The target is a thioredoxin family protein from Bacteroidota.

Target sequence: MVAASSSLVLVDFGSRYCGACKKLIPVLDSLKANSAFTPKVISIEVYDNTNLAKELKVNVLPTLVLYKDGKEVWKKQGFSSTAQVIAQTELAKNGLAANNK

Starting nanobody, numbered sequentially along the chain: QVQLQESGGGLVQAGGSLRLSCAASGRTVSDLTVGWFRQAPGKEREFVATVQAGSDYIVYADFVKGRFTLSRDNAKNMVYLQMNSLKPEDTAVYYCGAAKLFLLDYKEEEYDYWGQGTQVTVSS

All structures and binding effects described here are computed, not measured.

## Mutant 1

Swapping Leu104 to Met and Tyr106 to Ser in the nanobody's CDR3 is expected to reduce affinity sharply. Leu104 nestles against the target's Val46, Tyr47, Val58, Asn59 and Leu61 and pairs backbones with Asn59, while Tyr106 only grazes Tyr47. The mutant has no reliable placement, perhaps because flexible methionine suits this largely hydrophobic patch less well.

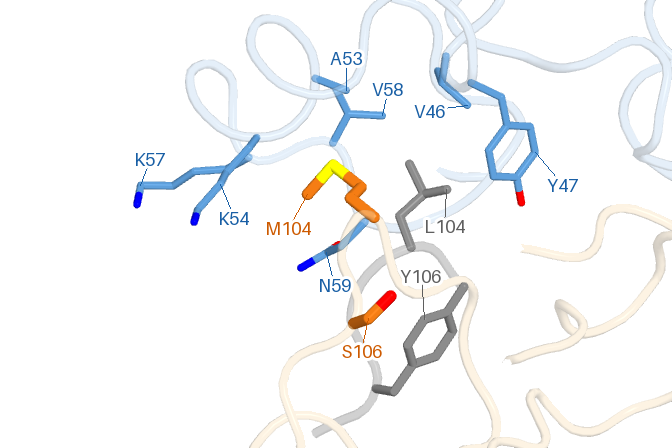
Leu104 to Met and Tyr106 to Ser near target Val46, Tyr47 and Asn59, with old side chains gray, new ones orange and target residues blue. Here and below, any dashes link polar atoms that lie close in one sampled model; the discussion ignores those that don't recur across predictions.

## Mutant 2

The calculation strongly disfavors Phe102 to Tyr with Leu104 to Asn. In CDR3, Phe102 lies against target Tyr17, Cys18, Tyr47 and Leu61, sharing a backbone hydrogen bond with Leu61. Both swaps bring polar groups into hydrophobic contacts, which may be why no convincing complex emerges.

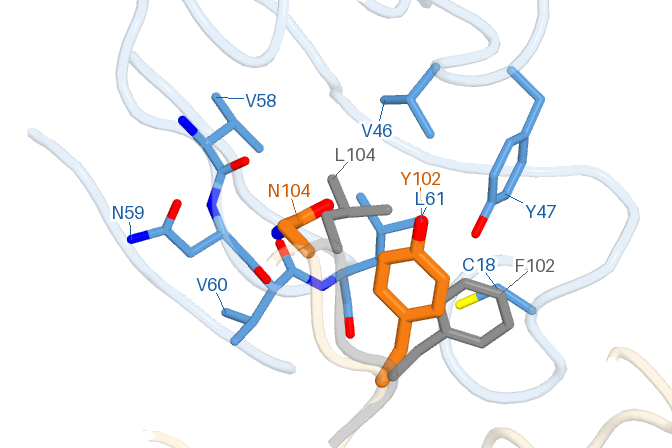
Phe102 to Tyr and Leu104 to Asn, overlaid on the incumbent near target Cys18, Tyr47 and Leu61.

## Mutant 3

Val34 to Ile in CDR1 and Lys100 to Glu in CDR3 together come out ahead in the prediction. Neither position holds a steady contact with the target before or after, so contacts do not explain the gain. Both swaps carry forward into the new incumbent.

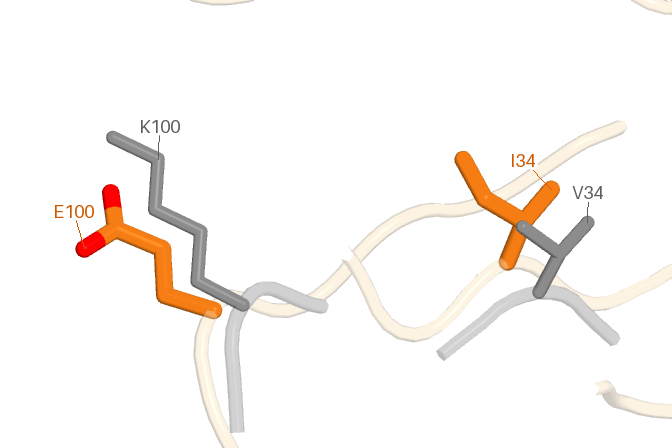
Val34 to Ile and Lys100 to Glu, with no target residue close enough to show.

## Mutant 4

With Glu108 to Asp and Glu110 to Leu in CDR3, the design falls behind in the prediction. Position 108 has no lasting target contact in either form. Glu110 hydrogen-bonds to target Asn59, whereas leucine can only rest against it, plausibly a poorer match for a polar amide.

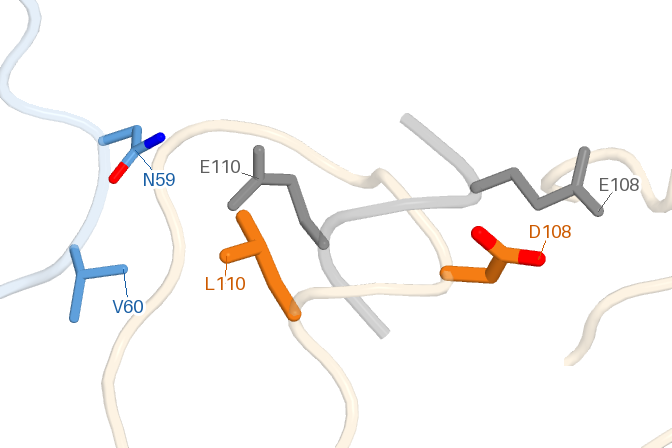
Glu110 to Leu and Glu108 to Asp, shown with target Asn59 and Val60.

## Mutant 5

Leu104 to Tyr plus Glu110 to Ser is heavily disfavored by the calculation. The swaps put a larger, hydroxyl-bearing ring at the hydrophobic patch and shorten the side chain that bonds to target Asn59. Either could hurt, but the modelled binding is too uncertain to show new contacts.

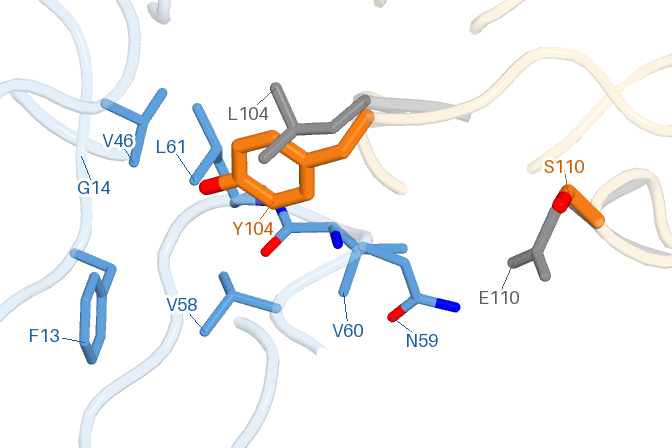
Leu104 to Tyr and Glu110 to Ser, overlaid on the incumbent near target Val46, Asn59 and Leu61.

## Mutant 6

Changing Ser55 to Asn in CDR2 and Tyr106 to Gly is expected to reduce affinity greatly. In the incumbent these residues merely brush target Tyr17 and Tyr47, respectively, yet the mutant cannot be placed with confidence. Such light contacts explain little, though glycine might loosen CDR3.

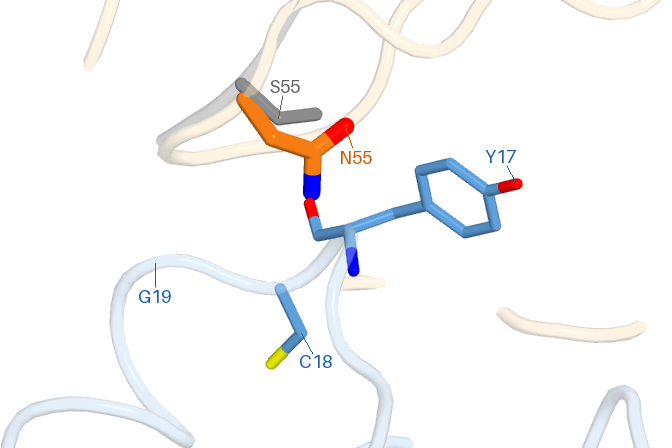
Ser55 to Asn, superimposed on the incumbent beside target Tyr17, Cys18 and Gly19.

## Mutant 7

Leu104 to Asn, now paired with Glu110 to Asp, lands far behind in the prediction. No dependable binding geometry results. Asparagine is close to leucine in size but polar, so it is probably a poor neighbor for target Val46, Val58 and Leu61. The shorter aspartate may also miss the bond to target Asn59.

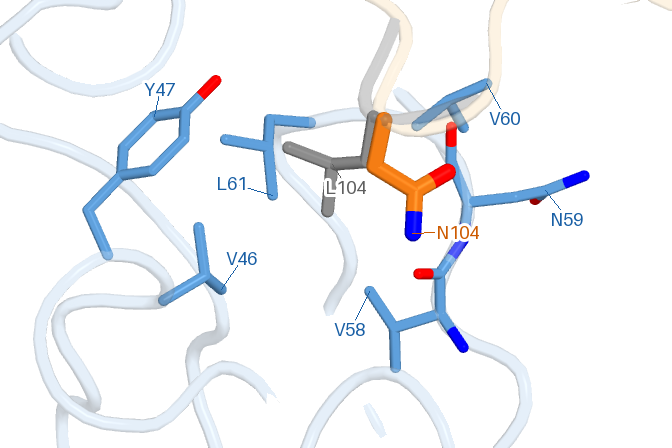
Leu104 to Asn, overlaid on the incumbent among target Val46, Val58 and Leu61.

## Mutant 8

The calculation strongly disfavors Gly54 to Phe in CDR2 combined with Leu104 to Ile. Gly54 sits just within reach of target Gly19, where a bulky ring may be hard to fit, and isoleucine moves the branch point of a closely packed side chain. The mutant's position on the target is unresolved, leaving the cause open.

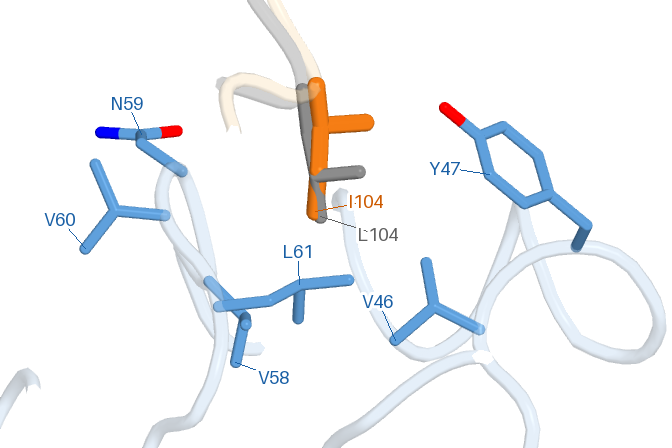
Leu104 to Ile beside target Val46, Val58 and Leu61.

## Mutant 9

Tyr57 to Phe in CDR2 and Leu103 to Ser in CDR3 are together expected to reduce affinity by a wide margin. Tyr57 leans on target Tyr17 and Tyr47, while Leu103 skims target Tyr47, Asn59 and Val60. The mutant gives up both a hydroxyl and a hydrophobic side chain, and yields no trustworthy complex to show which matters.

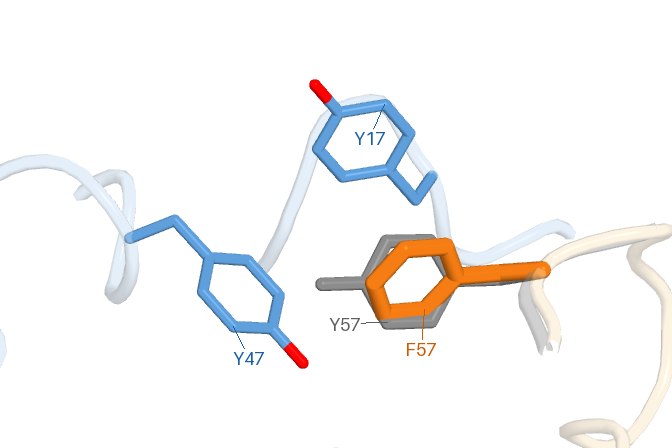
Tyr57 to Phe, superimposed on the incumbent next to target Tyr17 and Tyr47.

## Mutant 10

Leu103 to Val with Leu104 to Ile comes out far behind in the prediction. Val103 retains the same faint contacts. Ile104 keeps the backbone bond to target Asn59 but no longer presses against Tyr47. Elsewhere, binder Tyr106 gains a hydrogen bond to that tyrosine and binder Glu110 settles against Asn59, without rescuing the result. Two adjacent β-branched residues may suit this loop poorly.

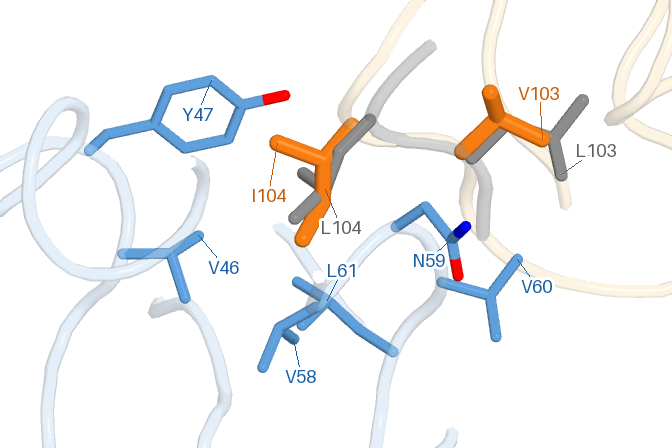
Leu103 to Val and Leu104 to Ile near target Tyr47, Asn59 and Val60.

## Mutant 11

Gly54 to Glu, together with Tyr111 to Phe in CDR3, is expected to enhance affinity. Where glycine hardly met the target, Glu54 lies against Gly19 and forms a backbone hydrogen bond with it, bonds to the backbone of target Ala20, and makes a salt bridge with target Lys23. Position 111 has no steady contact either way. Glu54 is thus the likelier contributor, although the swaps are not tested apart. Both join the incumbent.

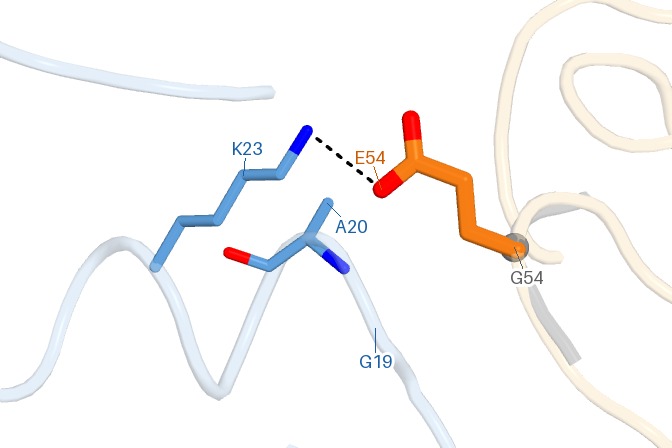
Gly54 to Glu beside target Gly19, Ala20 and Lys23.

## Mutant 12

The calculation favors Thr33 to Ser in CDR1 with Glu110 to Asp, and both swaps are kept. Neither residue at 33 steadily engages the target, and Asp110 trades the hydrogen bond to target Asn59 for a glancing contact. The contacts leave the gain unexplained, but that bond appears dispensable, which points toward Asn104 as the problem in mutant 7.

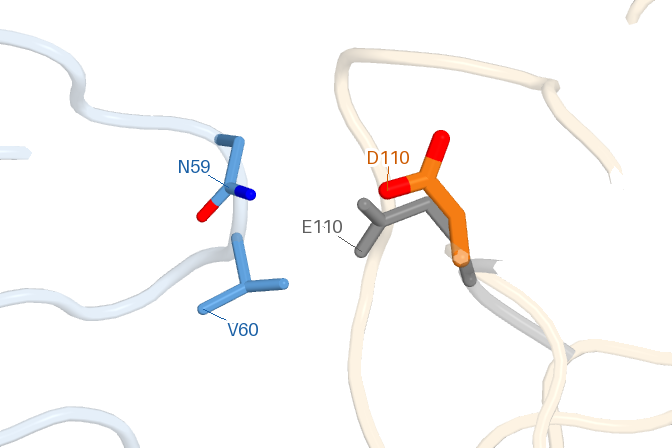
Glu110 to Asp near target Asn59 and Val60.

## Mutant 13

Phe102 to Leu and Leu103 to Ser put the design behind in the prediction. Leu102 preserves the contacts with target Cys18, Tyr47 and Leu61 but loses Tyr17, and Ser103 no longer reaches Tyr47. In CDR2, Glu54 loses its backbone bond to target Gly19 and its salt bridge, while Ser55 exchanges its hydrogen bond to Tyr17 for simple packing. Binder Asp110 gains packing against target Val60. The ring at 102 may help keep CDR2 seated, though Ser103 could share the blame.

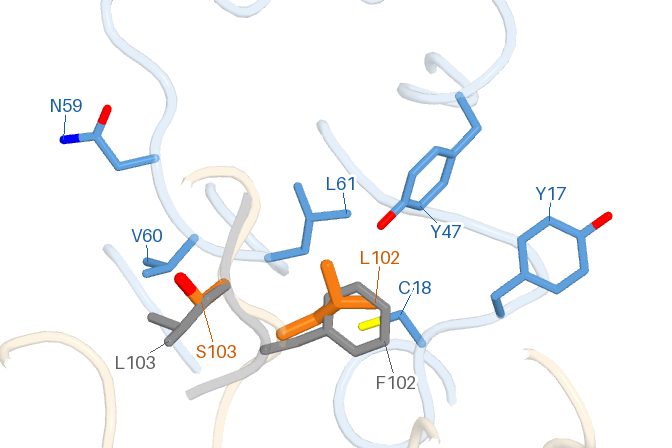
Phe102 to Leu and Leu103 to Ser among target Tyr17, Cys18, Tyr47 and Leu61.

## Mutant 14

Glu54 to Asp with Leu104 to Trp is disfavored by the calculation. Asp54 keeps the links to target Gly19 and Lys23 and adds a bond to Ala20. Trp104 retains the backbone pairing with target Asn59, spreads onto Tyr47, Thr50, Ala53 and Lys54, and hydrogen-bonds to Tyr47 and Val58, though its packing against Val58 is lost. The broader contacts do not account for the decline, and fit may matter more than area.

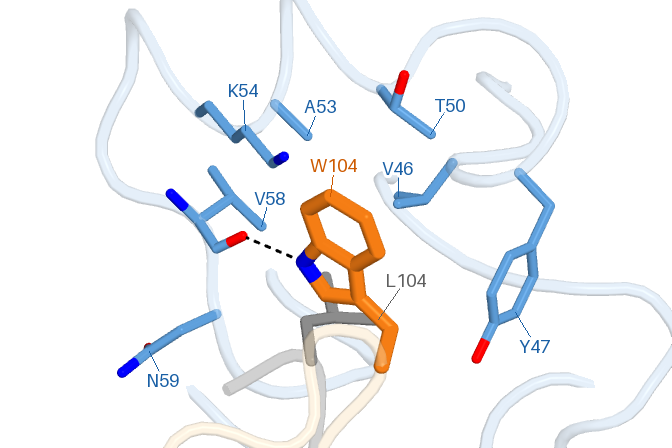
Leu104 to Trp with target Val46, Tyr47, Thr50, Ala53 and Lys54.

## Mutant 15

Reverting Glu54 to Gly while swapping Leu101 to Gly in CDR3 is expected to reduce affinity steeply. This removes both the charge that pairs with target Lys23 and the side chain that covers target Val60, Gln77 and Gly78. No credible bound arrangement remains, possibly because two loops lose their grip at once.

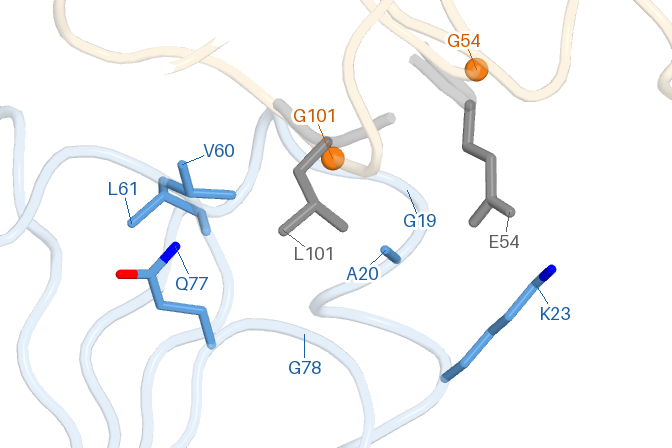
Leu101 to Gly and Glu54 to Gly, shown with target Lys23, Val60, Gln77 and Gly78.

## Mutant 16

Leu104 to Ile and Asp105 to Ile, neighbors in CDR3, fall far behind in the prediction. Ile104 reproduces the incumbent leucine's contacts, and Ile105 packs against target Asn59, which aspartate only brushed. Contacts do not explain the loss, but β-branching may again disturb the loop.

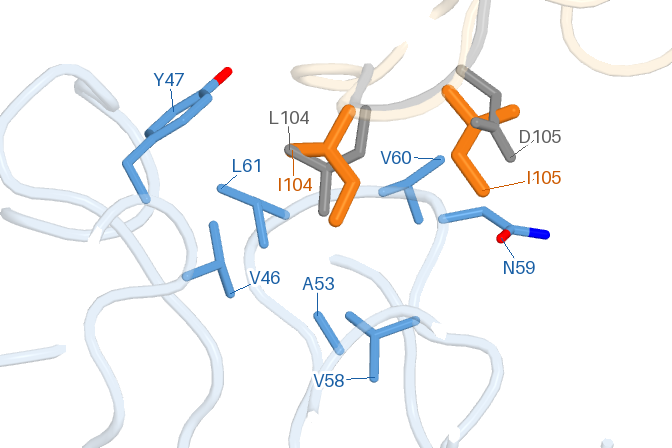
Leu104 to Ile and Asp105 to Ile near target Val46, Val58, Asn59 and Leu61.

## Resulting design and target preferences

Mutant 12 is the best design overall, far ahead of the start in the prediction. It carries Thr33 to Ser, Val34 to Ile, Gly54 to Glu, Lys100 to Glu, Glu110 to Asp and Tyr111 to Phe, and its interface is modelled with confidence.

Final sequence: QVQLQESGGGLVQAGGSLRLSCAASGRTVSDLSIGWFRQAPGKEREFVATVQAESDYIVYADFVKGRFTLSRDNAKNMVYLQMNSLKPEDTAVYYCGAAELFLLDYKEEDFDYWGQGTQVTVSS

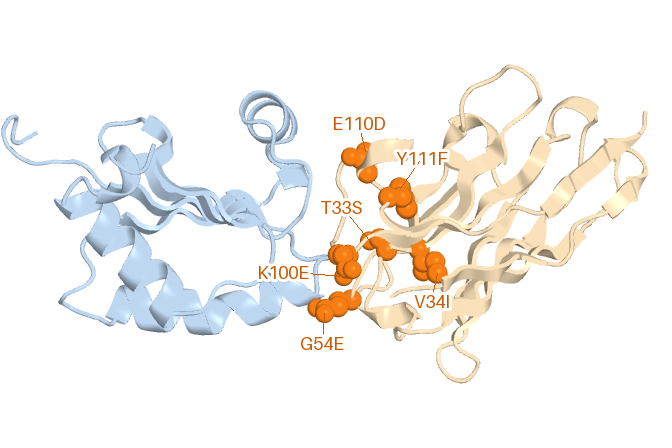
The whole final complex, with the target pale blue, the binder pale orange and side chains that differ from the start as orange spheres.

The predictions favor a hydrophobic CDR3 stretch whose backbone bonds to target Asn59 and Leu61. Leucine at 101 covers target Val60, Gln77 and Gly78, phenylalanine at 102 spans Tyr17, Cys18, Tyr47 and Leu61, and leucine at 104 fits against Val46, Val58 and Leu61. In CDR2, they favor glutamate at 54 to pair with target Lys23, serine at 55 to bond to the backbone of Tyr17, and tyrosine at 57 against Tyr17 and Tyr47.

The calculations argue most consistently against replacing Leu104: every mutant with Met, Asn, Tyr, Ile or Trp there loses ground. Mutants that shrink binder residues 101, 102, 103 or 106 also fall behind, even where the original contact is light. Because every swap comes with a partner, these preferences for single positions remain inferences.